Researcher: How does a small helical protein grip a surface where charged side chains lie among oily ones, without burying a charge that has no partner? The target is a MarR family transcriptional regulator from Eubacteriales Family XII. Incertae Sedis, and the binder is a 94-residue minibinder.

Target sequence: MEPKKEVLNHLLVVMFNQILNIEEKALKKGPYKNLTLGELHVIEAIGYDATLTMSTIATKLDVTVGTLTIAMNNLVKKGYVSRVRSETDRRVVLICLTDLGQEAFMHHSAFHKEMINFTLSVLNPEEGDVLIRALEKMTAYFNQKYLE

Starting binder: SDERPRRVARRAAEDILRLGERFYRLVDEFQRTRSRRERRRIRREVDDVHMMLFQYFALYFYAMEQIGEEGSEDARRIAALAKRISRRYNEVLQ

Modeller: Every structure and outcome here comes from prediction, with no affinity measured. The starting design is our first baseline, and it has no reliable placement on the target.

Researcher: What does R11L/L59P do? The binder's Arg11 is in helix 1 and Leu59 in helix 2, and neither has an assignable contact.

Modeller: It underperforms in silico, and the pose stays uncertain. Proline tends to disrupt helices, but either substitution could be responsible.

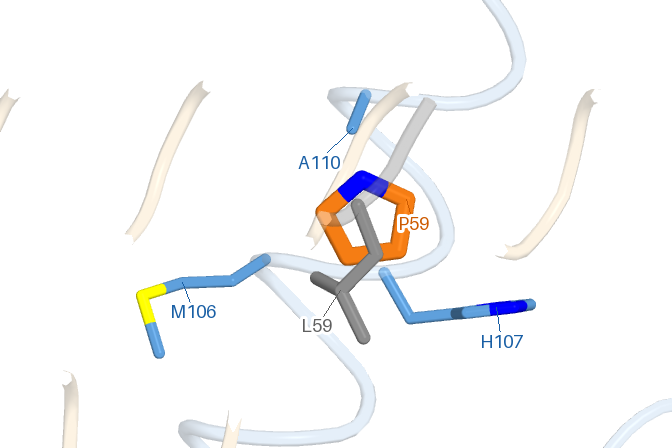
L59P near the target's Met106, His107 and Ala110, with the old side chain gray, the new one orange and target residues blue. Here and below, any dashes link polar atoms that lie close in one sampled model; a bond that most other predictions lack is treated as absent in the text.

Researcher: And A12R, at a helix 1 alanine with no known partner?

Modeller: This design underperforms the baseline in silico. There is still no dependable pose, so contacts cannot explain why.

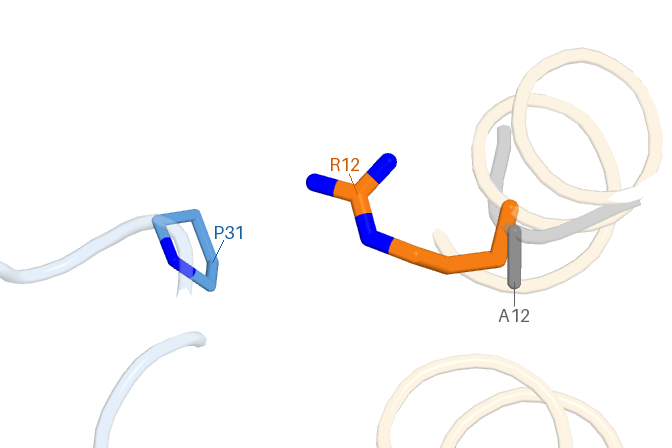
A12R near the target's Pro31.

Researcher: What about I42L? Ile42, in helix 2, also has no defined contact.

Modeller: The two designs are level in silico. Exchanging these similar hydrophobic side chains leaves the placement unresolved.

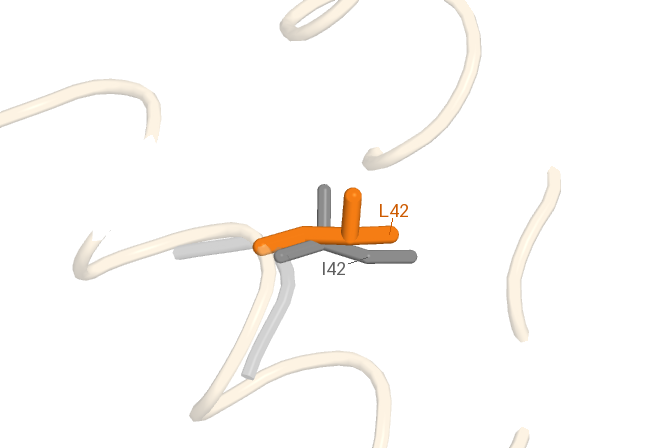
I42L, with no target residue close enough to draw.

Researcher: How does R4Y/Q55V fare? Arg4 in helix 1 and Gln55 in helix 2 have no established partners.

Modeller: The pair underperforms in silico. No trustworthy interface emerges to suggest a cause.

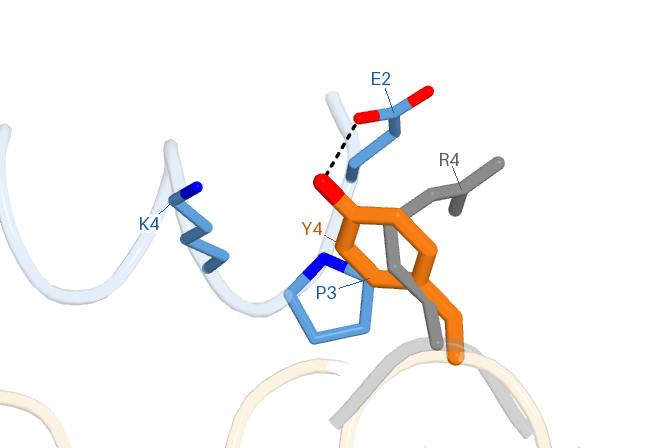
R4Y, with the old binder laid onto the new pose near the target's Glu2, Pro3 and Lys4.

Researcher: F61K puts a charge in place of a helix 2 ring whose contacts are unknown. What happens?

Modeller: It outperforms the start by a wide margin in silico and becomes the baseline. A credible pose appears, with Lys61 forming a salt bridge to the target's Glu114. Pairing with that acid, which phenylalanine cannot do, probably helps fix the binder's position.

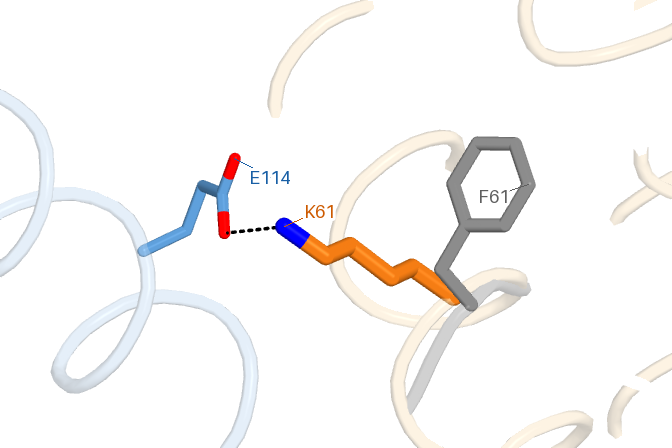
F61K beside the target's Glu114.

Researcher: Now R4L/R11K. Arg4 hydrogen-bonds to the target's Tyr48 and Gln102 and pairs with its Asp99, while Arg11 pairs with its Glu103.

Modeller: In silico it underperforms badly, and the pose is no longer reliable. Leucine cannot make Arg4's polar links and lysine is shorter than arginine, so helix 1 may lose its hold. Their separate effects are unknown here.

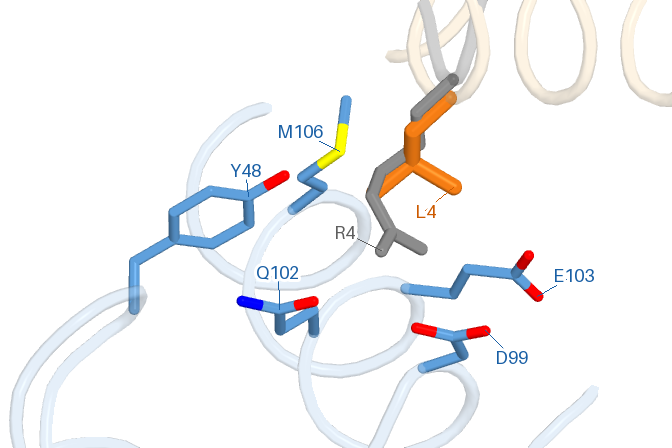
R4L laid onto the earlier pose, near the target's Tyr48, Asp99, Gln102, Glu103 and Met106.

Researcher: What about L59A? Leu59 rests against the target's Met106.

Modeller: Alanine outperforms leucine in silico, so this is the new baseline. Ala59 only grazes the target's His107 and Ala110. The binder's Tyr62 gains packing against the target's Lys113, while the binder's Glu65 loses its salt bridge to that lysine. A small side chain that, unlike proline, favors a helix may let helix 2 sit more comfortably.

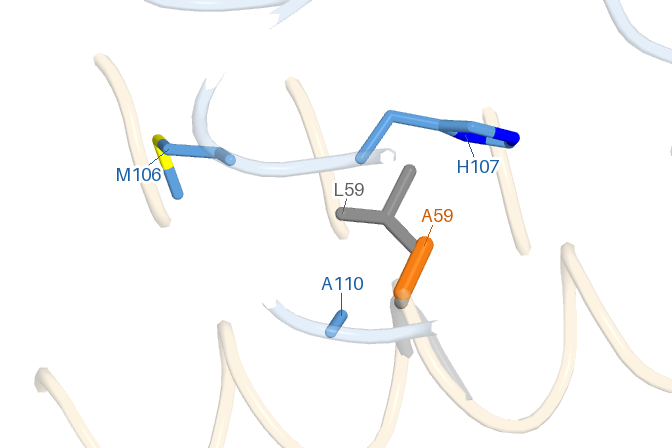
L59A beside the target's Met106, His107 and Ala110.

Researcher: And R11E/D48E? Arg11 pairs with the target's Glu103, and Asp48 in helix 2 both packs and pairs with its Lys29.

Modeller: The design heavily underperforms in silico, with no settled pose. Glu11 would face a like charge, a plausible cause, although the longer acid at 48 could also contribute.

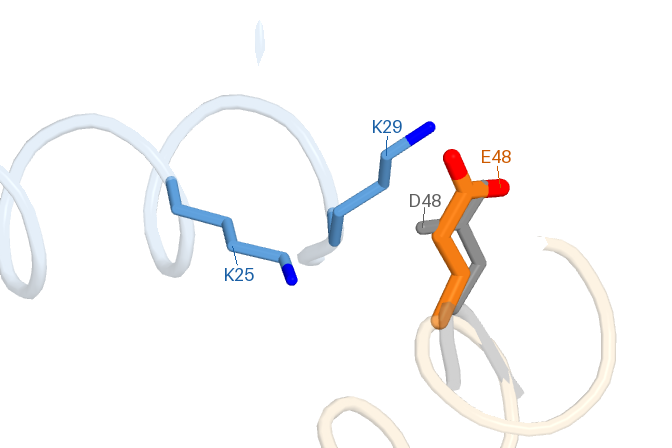
D48E laid onto the earlier pose, near the target's Lys25 and Lys29.

Researcher: D48S/Y56V changes that same partner of Lys29, along with Tyr56, which lies against the target's Pro31 and His107. How does it compare?

Modeller: It underperforms the baseline severely in silico. The placement becomes uncertain. Serine has no charge for Lys29 and valine lacks tyrosine's broad ring, so either loss could matter.

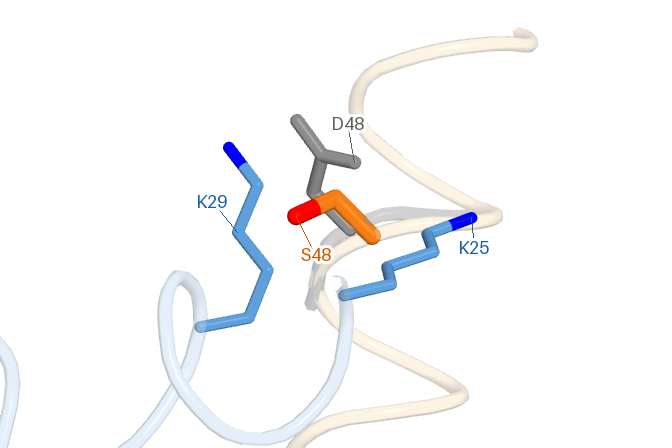
D48S laid onto the earlier pose, near the target's Lys25 and Lys29.

Researcher: What does V8F do in helix 1, where Val8 touches the target's Met106?

Modeller: It underperforms in silico. Phe8 reaches both Met106 and His107, and the Glu65 bridge to Lys113 returns. However, the binder's Arg4 loses its hydrogen bond to Tyr48 and its packing on Gln102 and Met106. The ring may crowd this arginine, one helical turn away.

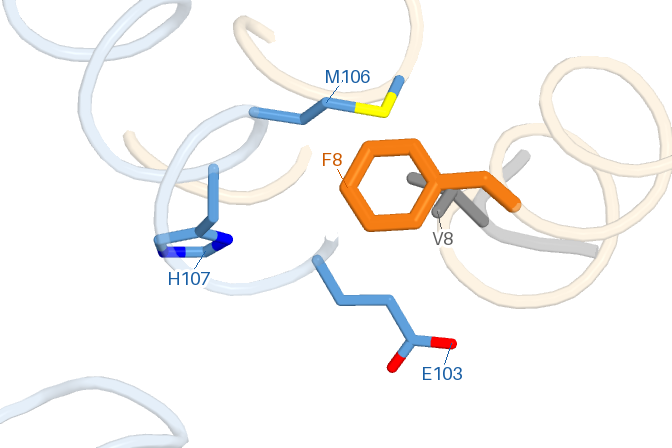
V8F beside the target's Glu103, Met106 and His107.

Researcher: And R4L/V8F together? In the baseline, Val8 touches Met106. Arg4 pairs with Asp99, hydrogen-bonds to Tyr48 and Gln102, and packs against those two and Met106.

Modeller: Together they outperform the baseline in silico, and both are carried forward. Leu4 lies against the target's Asp99, Gln102, Glu103 and Met106, and Phe8 against Glu103, Met106 and His107. Elsewhere, the binder's Met51 meets Lys29, Tyr62 shifts from Lys113 to Ser109, and Glu65 pairs with Lys113.

Leucine thus improves on arginine when Phe8 is present, though it was part of a losing pair with Val8. The two nonpolar side chains probably fit well as neighbors, making up for the lost polar links.

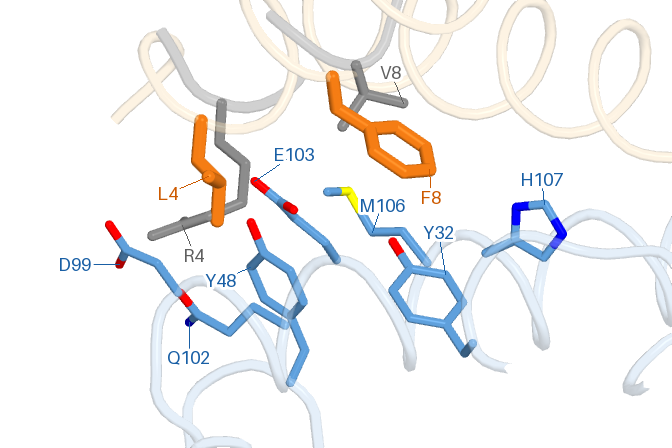
R4L/V8F near the target's Tyr32, Tyr48, Asp99, Gln102, Glu103, Met106 and His107.

Researcher: What about A12R/M51F? Ala12 has no persistent contact, and Met51 in helix 2 touches the target's Lys29.

Modeller: This pair outperforms in silico and takes over as the baseline. Arg12 hydrogen-bonds to the target's Tyr32 and His107, while Phe51 spreads across its Lys25, Ala26, Lys29 and Phe111. Ala59 now packs against His107, and Leu4 leaves Met106.

The ring likely suits this patch because lysine's carbon chain offers nonpolar surface, as alanine and phenylalanine do. Arg12 may need an established pose to be useful, given its earlier result, but neither substitution can claim the gain alone.

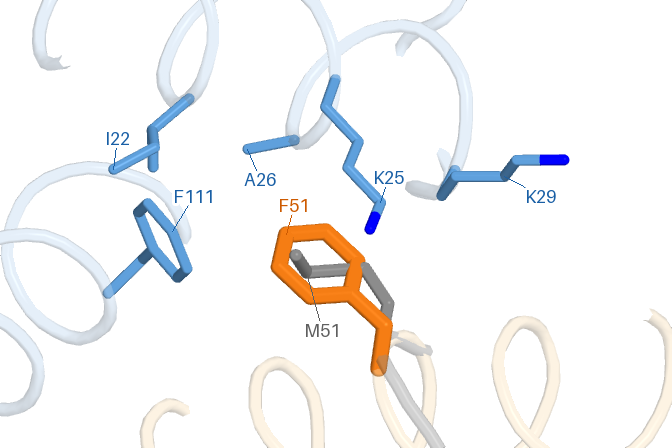
M51F near the target's Ile22, Lys25, Ala26, Lys29 and Phe111.

Researcher: How about R11K/R77E? Arg11 pairs with the target's Glu103, and Arg77 in helix 3 has no lasting target contact.

Modeller: It roughly matches the baseline in silico and is not adopted. Lys11 keeps the salt bridge, and Glu77 finds no steady partner. Either positive side chain seems adequate at 11 in this setting.

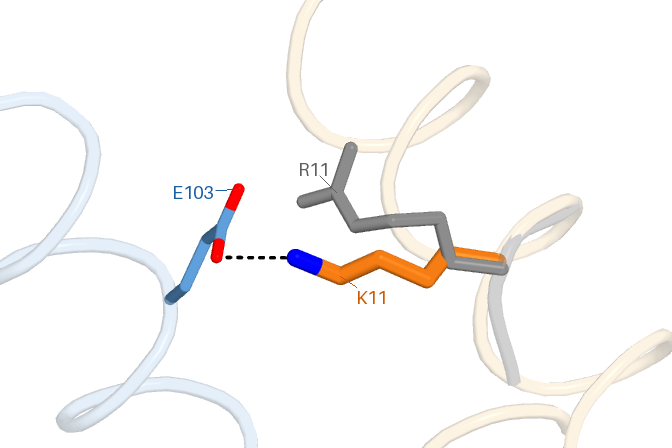
R11K beside the target's Glu103.

Researcher: And F8E, replacing the ring that covers the target's Glu103, Met106 and His107?

Modeller: Glutamate underperforms by a large margin in silico, and the pose becomes unreliable. It probably sacrifices nonpolar packing while bringing a negative charge close to Glu103.

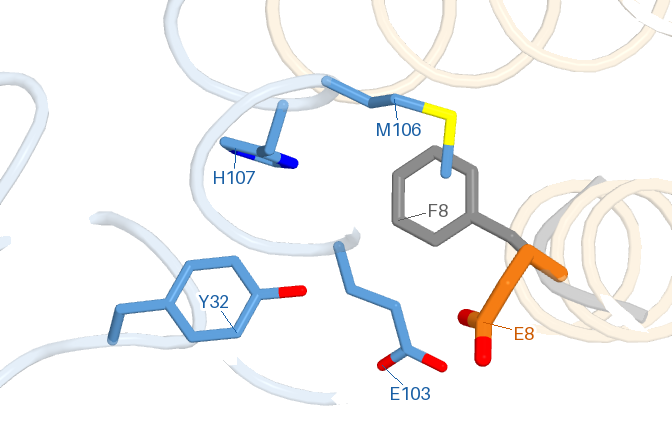
F8E laid onto the earlier pose, near the target's Tyr32, Glu103, Met106 and His107.

Researcher: What does L17A do? Leu17 is in helix 1, without a regular target contact.

Modeller: In silico it is about even with the baseline, which stays. Ala17 has no regular contact either, so the interface appears indifferent to this trimming.

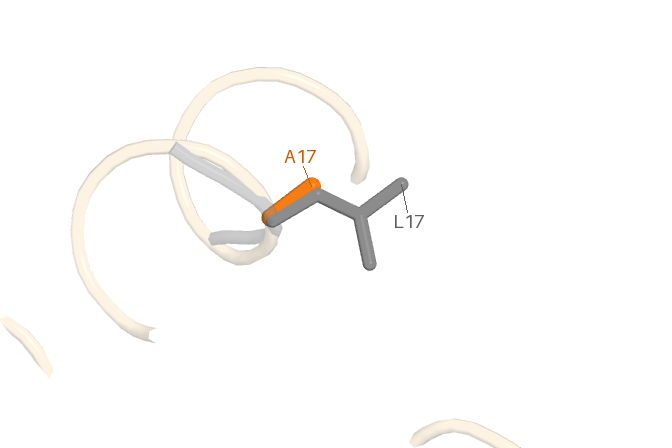
L17A, with no target residue close enough to draw.

Researcher: Which design is best overall?

Modeller: The one carrying R4L/V8F/A12R/M51F/L59A/F61K. It far outperforms the start in silico and has a confidently predicted interface.

Final binder: SDELPRRFARRRAEDILRLGERFYRLVDEFQRTRSRRERRRIRREVDDVHFMLFQYFAAYKYAMEQIGEEGSEDARRIAALAKRISRRYNEVLQ

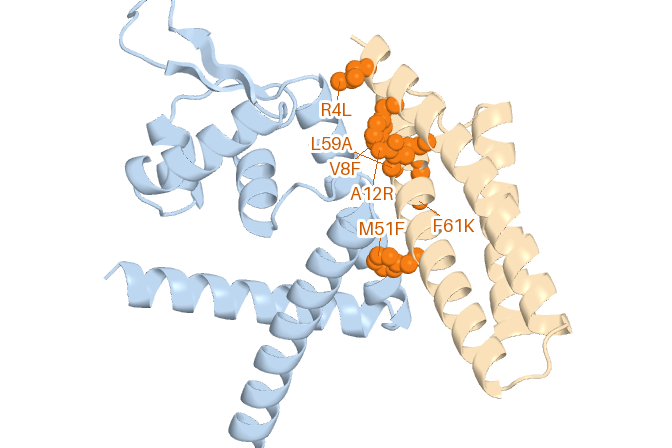
The final complex, with the target pale blue, the binder pale orange and side chains that differ from the start shown as orange spheres.

Researcher: So what does this target want from a binder?

Modeller: The predictions favor two helices combining nonpolar packing with matched charges. On helix 1, they favor Leu4 and Phe8 as a pair, along the target stretch from Asp99 to His107. Beside them, Arg7 pairs with Asp99, a positive residue at 11 pairs with Glu103, and Arg12 hydrogen-bonds to Tyr32 and His107.

On helix 2, the clearest preference is for Lys61 opposite Glu114, followed by a small alanine at 59. The modelled interface also places the binder's Asp48 and Glu65 opposite Lys29 and Lys113. Its rings at 51 and 54 meet Phe111, Tyr56 meets Pro31, and Tyr62 meets Met106. Gln55 hydrogen-bonds to His107 and the backbone of Ala26 and Lys29. None of those positions was varied alone, so their individual importance is less certain.

The predictions argue against an acid at 8 and against Phe8 beside Arg4. Less firmly, because they come from paired substitutions, they discourage an acid at 11, proline at 59, and giving up Asp48 and Tyr56 together.